User: A phenylalanine sits in a loop of the target, a bacterial chalcone isomerase domain-containing protein. How does this 63-residue minibinder meet it?
Target: MPPRPRPSPAPRLPSGGSSLPFPCLRPGKEEEPVRCVRHIGWGLVLFLAALPGAAQGAEVGGVSFVDEAEVGGVRLAVRGCGVLFAFGFIRAYAACFYLPAGVPAEQALAEVPRRLEIEYFRPIAARDFGRATEAGVARNASLAAFERLRPAIEALNALYRDVKPGDRYALAYAPGAGTTLSLNGLPLGTVPGSEFAAALFAIWLGDNPLDPRLKAALRGDP
Starting binder: SRRERRQRRELAEFLAAFPDFLASLPPDADFDAPMADFLKQFPDLTESEDFMDKLIKIYYENQ

Predicted complex (target, then binder):
Amino acid sequence: MPPRPRPSPAPRLPSGGSSLPFPCLRPGKEEEPVRCVRHIGWGLVLFLAALPGAAQGAEVGGVSFVDEAEVGGVRLAVRGCGVLFAFGFIRAYAACFYLPAGVPAEQALAEVPRRLEIEYFRPIAARDFGRATEAGVARNASLAAFERLRPAIEALNALYRDVKPGDRYALAYAPGAGTTLSLNGLPLGTVPGSEFAAALFAIWLGDNPLDPRLKAALRGDP
Amino acid sequence: SRRERRQRRELAEFLAAFPDFLASLPPDADFDAPMADFLKQFPDLTESEDFMDKLIKIYYENQ
């Protein structure tokens, strides 16, 4: 019998108020969870503002995310964004979470369309994504649920690719259709199941999240 | 360069000390502050992008 994963994730208590006893080998001013826009650059912002249909954006961790996305024909708005600091200080990635307008953060794991978009700052191997997925699901699921979900976890893990800095994954759940993993806008595949989708997104948004500060940021909590 | 030699020396020291550091932590302890304190011993190493990539791999391996 494989040992159960420990409850509660590895210690990743990035200091809550951006308390920074490691004030940055590279000072990062993007430690606050924000939905707010960062400038893209004076000239670029002017061009975007002058072009019809130019997307608005949130800037997080020095990268831009769109304010809206579409999943299963439903318009989603950004709910919140944050940066994951591995071991509390290494900028691992920036992420934004999207829900339909009017859906409160408490419903993030319900049967609603949702999207999590992540831009990575460091190279990560496909196998490591797979291990993190298994561990993250196990932290938030009973042993029985984890065993039920194992085929879906394996299906998702088969879709992962190595990433390099600047690569962007997206997870998009459409009720009735499943969860689609995309790399840099290219769909890699879809894993069906509402139970799996709830378990997968619980890695970031569940009761035992991989990082509680990132969870609060993705929810848009004050 | 001298910086790269210091980083290489510190990497050897880090690899020698890191297993004992991990073993010293309670199973469900907050990792971030102890890790930040531990890394103060390796000021040149923490400026290495290669080291940061190694730490990210360790982070993902120990999920």
């Amino acid at each position: 019998m494989p040992p159960r994963p420990r409850p509660s994730p590895a210690p990743r208590l990035p200091s809550g108020g951006s308390s920074l006893p490691f004030p940055c080998l590279r000072p990062g001013k993007e430690e606050e969870p924000v939905r707010c826009v960062r400038h893209i650059g004076w000239g670029l912002v002017l061009f975007l503002a002058a072009l019809p249909g130019a997307a608005q954006g949130a800037e997080v961790g020095g990268v831009s995310f769109v304010d809206e996305a579409e999943v299963g024909g439903v318009r989603l708005a950004v709910r919140g964004c944050g940066v994951l600091f591995a071991f509390g200080f290494i900028r691992a990635y920036a992420a934004c979470f999207y829900l339909p307008a009017g859906v409160p953060a408490e419903q993030a794991l319900a049967e609603v369309p949702r999207r999590l978009e992540i831009e990575y700052f460091r190279p990560i191997a496909a196998r490591d994504f797979g291990r993190a997925t298994e561990a993250g699901v196990a932290r938030n699921a009973s042993l029985a649920a984890f065993e039920r979900l194992r085929p879906a976890i394996e299906a998702l893990n088969a879709l992962y690719r190595d990433v390099k800095p600047g690569d962007r994954y997206a997870l998009a759940y459409a009720p009735g259709a499943g969860t689609t993993l995309s790399l840099n806008g290219l769909p890699l595949g879809t894993v069906p199941g509402s139970e799996f989708a709830a378990a997968l997104f619980a890695i970031w948004l569940g009761d035992n999240p991989l990082d509680p500060r990132l969870k609060a940021a993705l929810r848009g909590d004050p | 360069s001298r910086r790269e030699r210091r980083q290489r020396r510190e990497l050897a020291e880090f690899l020698a000390a890191f297993p004992d550091f991990l073993a010293s932590l309670p199973p469900d302890a907050d990792f971030d502050a102890p890790m930040a304190d531990f890394l103060k011993q390796f000021p040149d190493l923490t400026e290495s992008e290669d080291f940061m990539d190694k730490l990210i791999k360790i982070y993902y391996e120990n999920q």

Model: That residue, Phe87, lies against binder helices 2 and 3. Helix 3 also covers the target's hydrophobic Leu84, Ile90 and Ile124 and forms salt bridges with Arg122, Asp128 and Arg131. All structures and binding changes here are computed predictions, not measurements. Each design is built on and compared with the reference, the best design so far. Residues numbered up to 63 are the binder's unless marked otherwise; higher ones are the target's.

User: Phe18, in helix 1, has no steady target contact. Evaluate F18Y: is the predicted binder better, worse or equivalent?

Model: Far better, and it becomes the reference. The binder repositions, bringing Tyr18 against Phe87 and Phe14 against Phe87 and Phe89, while Phe31 leaves Phe87. Recruiting helix 1 to this aromatic patch probably explains the gain.

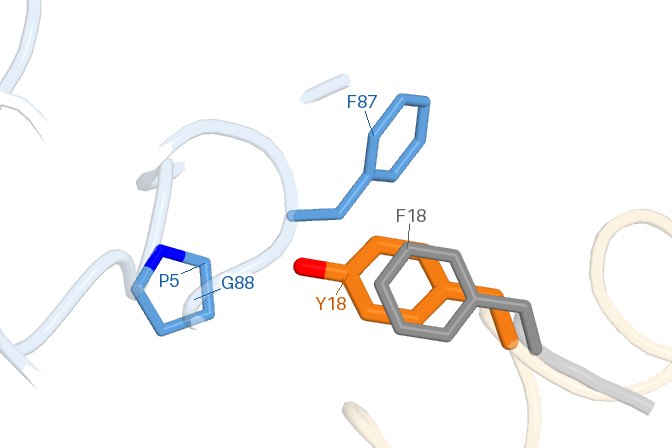
F18Y near target Phe87 and Gly88, with the old binder overlaid on the new pose, the old side chain gray, the new orange and target residues blue. The close-ups each come from a single predicted structure, whose polar contacts are dashed; the description keeps to bonds found in a majority of the models.

User: Leu39 in helix 2 touches Phe89, and Tyr59 in helix 3 covers Leu84, Ala86 and Phe87. With L39I/Y59D, does the modelled hold change?

Model: Yes, it is predicted to loosen. Ile39 keeps Phe89. Asp59 touches Phe87 and hydrogen-bonds to the backbone of target Arg4, but gives up Leu84 and Ala86. That lost hydrophobic cover may be the cost, though the replacements are tested together.

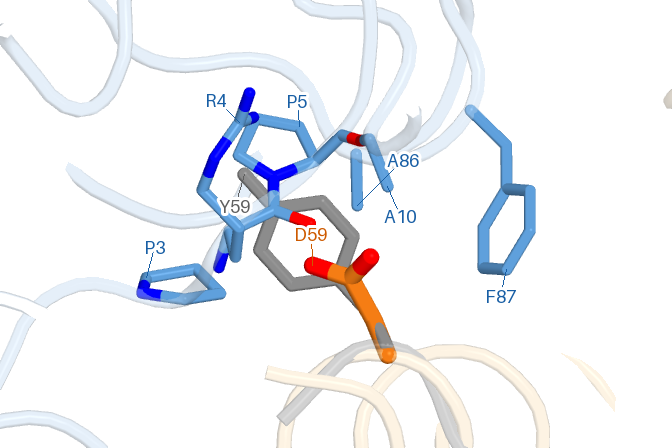
Y59D near target Arg4, Ala86 and Phe87, with the old binder overlaid on the new pose.

User: Is L39Q, at that same Phe89 contact, expected to bind less well than the reference?

Model: Yes, weaker binding is predicted. Gln39 still reaches Phe89, but the binder moves, gaining a hydrogen bond from Tyr18 to Phe87's backbone and losing the Glu49 salt bridge to Arg122. A polar amide probably suits the ring less well than leucine.

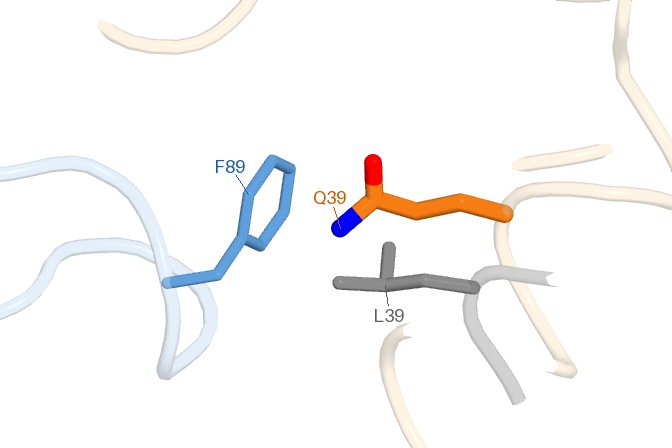
L39Q beside target Phe89.

User: Phe31 now lacks a steady contact, and loop residue Thr46 touches Phe89. Tell me what F31L/T46V does to predicted affinity.

Model: It raises it, and both replacements enter the reference. Leu31 only grazes Gly88, and Val46 only grazes Phe89. Valine may suit aromatic surroundings better than threonine, but such faint contacts do not explain the gain.

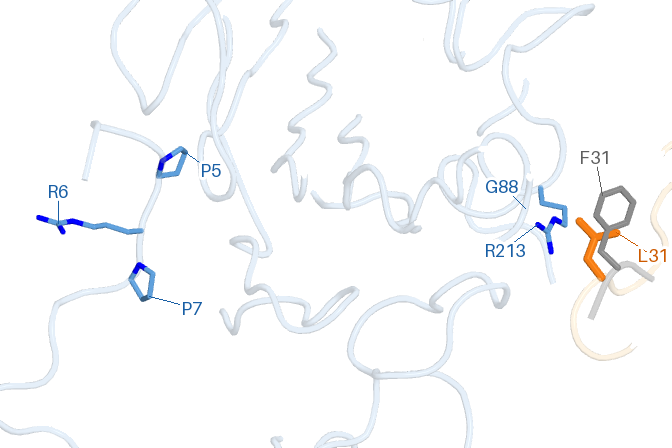
F31L near target Pro7, Gly88 and Arg213.

User: Leu39 touches Phe89, Val46 grazes it, and Lys57 in helix 3 pairs with Asp128 near Arg131. Tell me plainly whether L39I/V46I/K57F helps or harms predicted binding.

Model: It harms it greatly. Ile39 keeps Phe89, Ile46 loses it, and Phe57 rests against Asp128 with no charge to offer. Helix 2 also takes over Phe87 from Phe14 and Leu15. The missing salt bridge is a plausible cause, though not isolated.

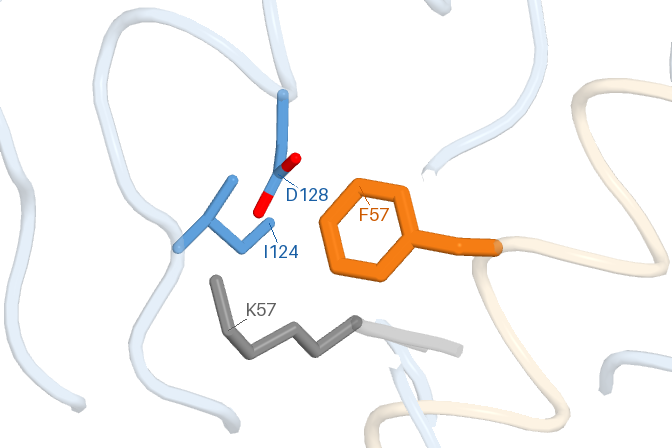
K57F near target Ile124 and Asp128, with the old binder overlaid on the new pose.

User: Tyr18 touches Phe87, while Asp32 in helix 2 has no steady partner. Is complex formation predicted to be favoured or disfavoured by Y18F/D32Y?

Model: Strongly disfavoured. Phe18 still meets Phe87 and Tyr32 brushes Gly88, but Phe14 and Leu15 lose their contacts. Removing the hydroxyl reverses the earlier gain at position 18, which may contribute, as may the added bulk at 32.

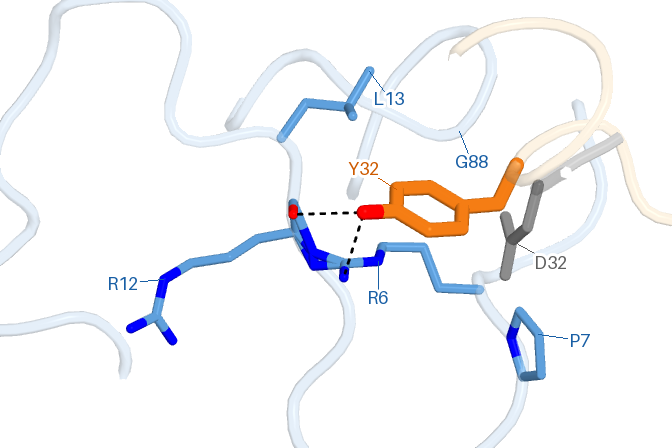
D32Y near target Pro7, Leu13 and Gly88, with the old binder overlaid on the new pose.

User: Met52 in helix 3 touches Phe89, Ile90 and Arg122, Tyr59 covers Leu84, Ala86 and Phe87, and Glu61 lies near Asp128. Is M52I/Y59S/E61R a better, worse or equivalent predicted binder?

Model: Far worse. Ile52 keeps methionine's partners, Ser59 retains only Phe87, and Arg61 approaches the like-charged Arg131. Lost cover at 59 and repulsion at 61 could both contribute.

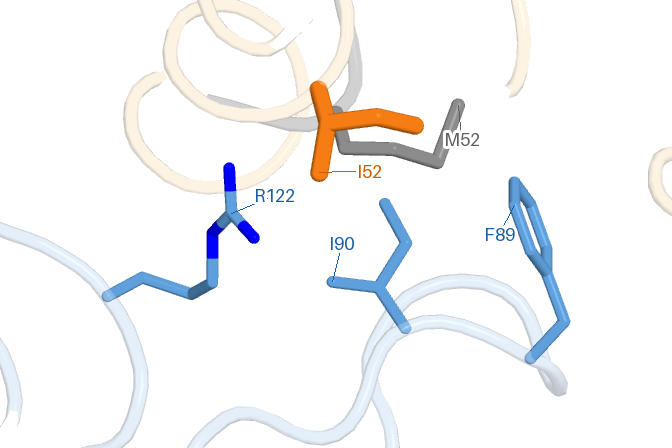
M52I beside target Phe89, Ile90 and Arg122.

User: Met35 in helix 2 lies against Gly88 and Phe89, and Leu55 in helix 3 against Phe87 and Ile90. Does M35H/L55N alter the modelled grip?

Model: Yes, the predicted grip is far weaker. No reliable placement emerges, so there are no new contacts to read. Putting polar groups on this hydrophobic patch is the likely problem.

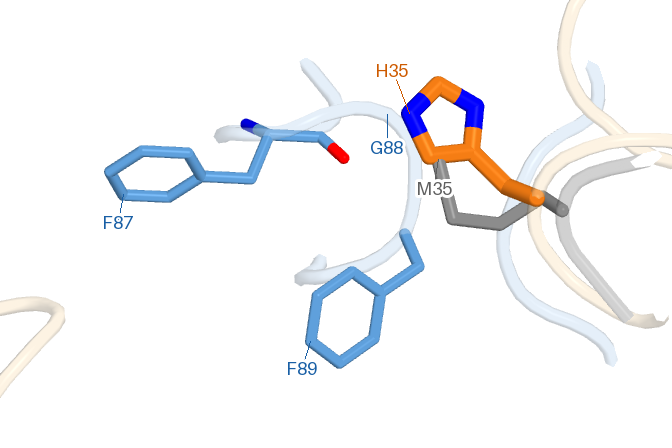
M35H near target Phe87, Gly88 and Phe89, with the variant overlaid on the earlier pose.

User: Lys54 in helix 3 makes no lasting target contact. Is K54L predicted to bind less well than the reference?

Model: Yes, the predicted binding is weaker. Leu54 also stays clear of the target, yet Leu31, Asp32 and Met35 take over Phe87 from Phe14 and Leu15. The effect seems indirect, and the contacts leave it unexplained.

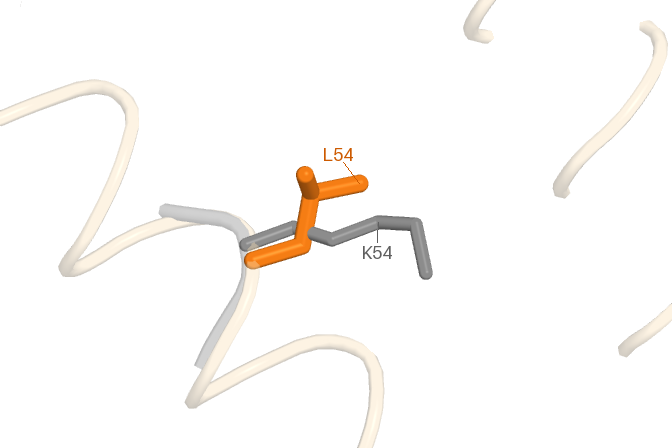
K54L, with no target residue close enough to be drawn.

User: Asp32 has no steady partner, Leu39 touches Phe89, and Glu61 sits near the like-charged Asp128. What does D32E/L39M/E61Q do to computed affinity?

Model: It lowers it sharply. Gln61 hydrogen-bonds to Asp128, but neither Glu32 nor Met39 holds a contact, and the Glu49 bridge to Arg122 disappears. Those losses may outweigh the relief of charge repulsion.

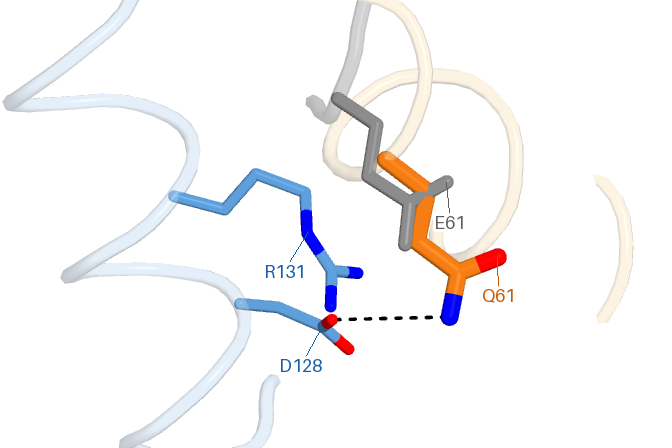
E61Q near target Asp128 and Arg131, with the old binder overlaid on the new pose.

User: Met35 touches Gly88 and Phe89. In helix 3, Glu49 pairs with Arg122, and Tyr60 covers Ile124, Asp128 and Ala132. Does M35Y/E49Q/Y60I help or harm predicted binding?

Model: It harms it. Tyr35 loses Phe89, Ile60 loses Ile124, and Gln49 trades the salt bridge for hydrogen bonds to Arg122. Any of these could account for the decline.

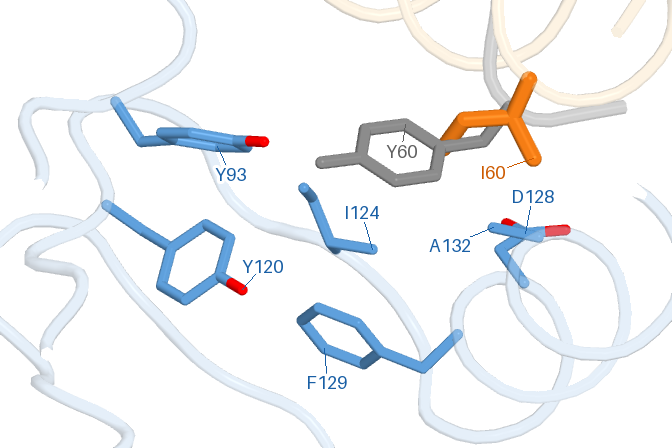
Y60I near target Ile124, Asp128 and Ala132.

User: Tyr18 meets Phe87, and Met52 meets Phe89, Ile90 and Arg122. Do the predictions favour or disfavour the complex with Y18M/M52Y?

Model: They strongly disfavour it. Both positions keep their partners and Tyr52 adds target Glu32, but Phe14 leaves Phe87 and Glu49 loses its bridge. A rigid ring may fit poorly where methionine bends, though losing Tyr18 could matter too.

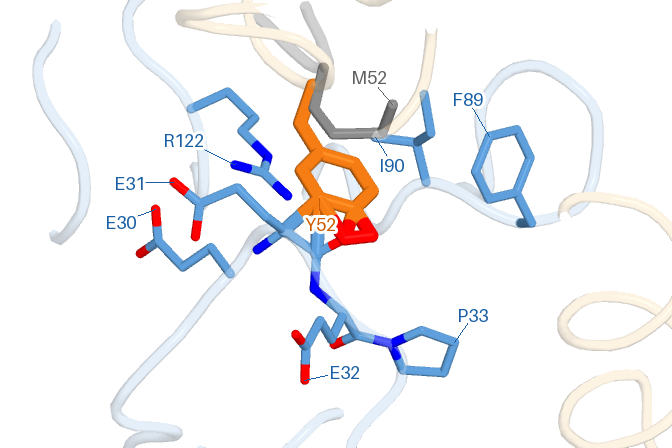
M52Y near target Glu32, Phe89, Ile90 and Arg122.

User: Tyr18 touches Phe87, Lys57 pairs with Asp128, and Tyr60 covers Ile124, Asp128 and Ala132. Evaluate Y18P/K57I/Y60N as a predicted binder.

Model: Far worse, with no dependable arrangement of the complex. Proline may disrupt helix 1, Ile57 cannot form a salt bridge, and Asn60 offers little hydrophobic surface. Their shares cannot be separated.

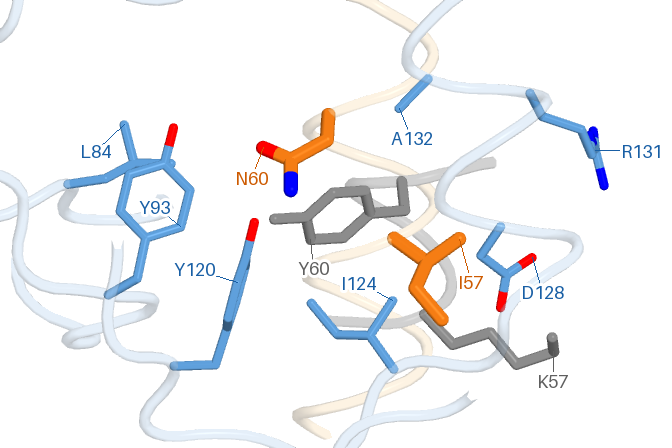
Y60N and K57I near target Ile124, Asp128, Arg131 and Ala132.

User: With Y59E alone, replacing the ring over Leu84, Ala86 and Phe87, does the modelled hold differ?

Model: Yes, it is predicted to weaken greatly, and the binder finds no convincing position. This isolates position 59. Together with the aspartate and serine designs, it suggests that this patch needs a large, mostly nonpolar side chain.

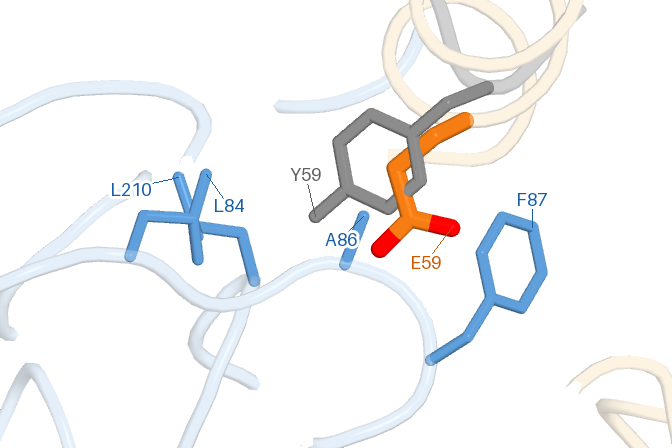
Y59E near target Leu84, Ala86, Phe87 and Leu210.

User: Leu31 grazes Gly88, while Asp32 and Lys54 have no steady contacts. Is L31F/D32N/K54L expected to bind less well than the reference?

Model: No, better binding is predicted, and this becomes the reference. Phe31, Asn32, Met35, Ala36 and Leu39 gather around Phe87 as Phe14 and Leu15 withdraw, and Leu54 stays off the target. Since K54L alone fares worse, the restored ring, the neutral residue at 32 or their combination with Leu54 probably makes the difference.

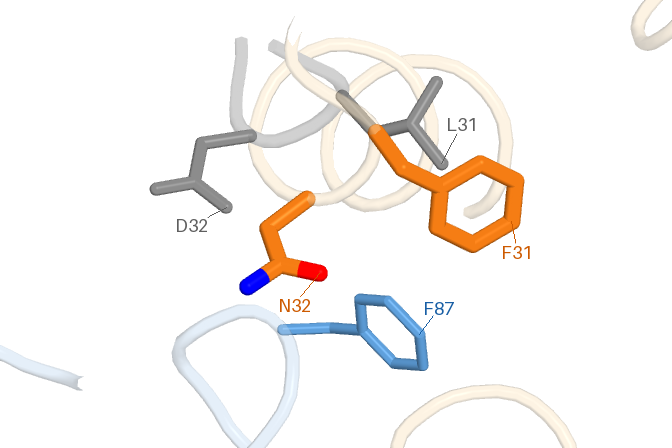
D32N and L31F beside target Phe87, with the old binder overlaid on the new pose.

User: Tyr60 covers Ile124, Asp128 and Ala132. Tell me what Y60L does to predicted affinity.

Model: It leaves it about unchanged, so the reference keeps Tyr60. Leu60 loses Asp128 but retains Ile124 and Ala132, suggesting that hydrophobic contact matters more here than the ring or hydroxyl.

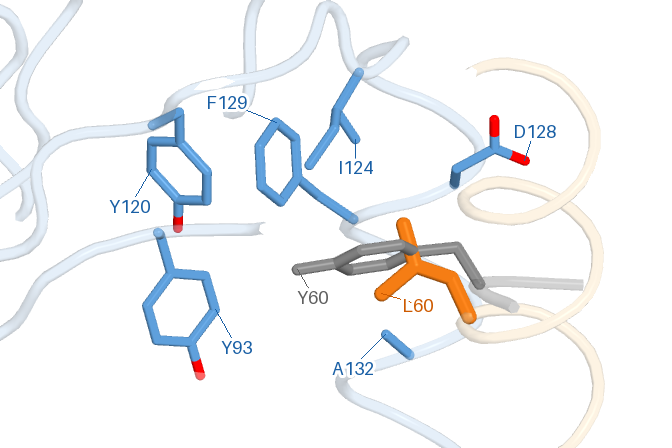
Y60L near target Ile124, Asp128 and Ala132.

User: Which design is best overall, and what does this target want?

Model: The best carries F18Y/D32N/T46V/K54L, with Phe31 restored. It is predicted to bind far better than the start, through a confidently modelled interface.
Final binder: SRRERRQRRELAEFLAAYPDFLASLPPDADFNAPMADFLKQFPDLVESEDFMDLLIKIYYENQ

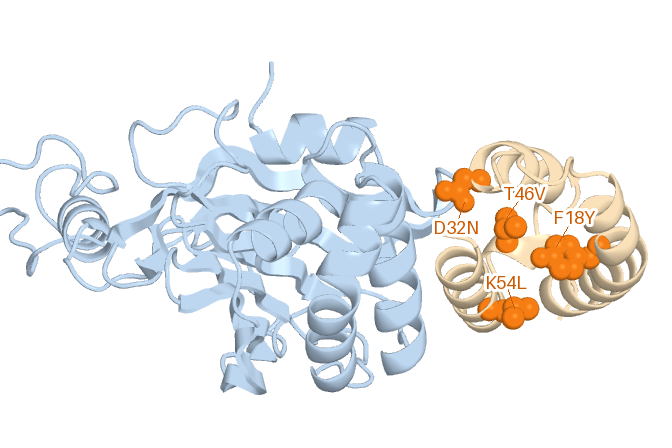
The whole final complex, with the target pale blue, the binder pale orange and side chains that differ from the start as orange spheres.

The predictions favour mostly hydrophobic cover around target Phe87, Phe89 and Ile90, supplied by Phe31, Met35, Leu39, Val46, Met52, Leu55 and Ile56, with neutral Asn32 alongside. Tyrosine is favoured at 18, although it has no steady contact in the final complex. Tyr59 suits the Leu84, Ala86 and Phe87 patch, while position 60 accepts tyrosine or leucine against Ile124 and Ala132.

Around this core, the favoured design pairs Glu49 and Asp53 with Arg122, Lys57 with Asp128, and Glu61 with Arg131. The clearest things to avoid are an acid at 59 and glutamine at 39. Polar replacements at 35 and 55 and removal of the charges at 49 and 57 also look unfavourable, though that evidence comes only from combined replacements.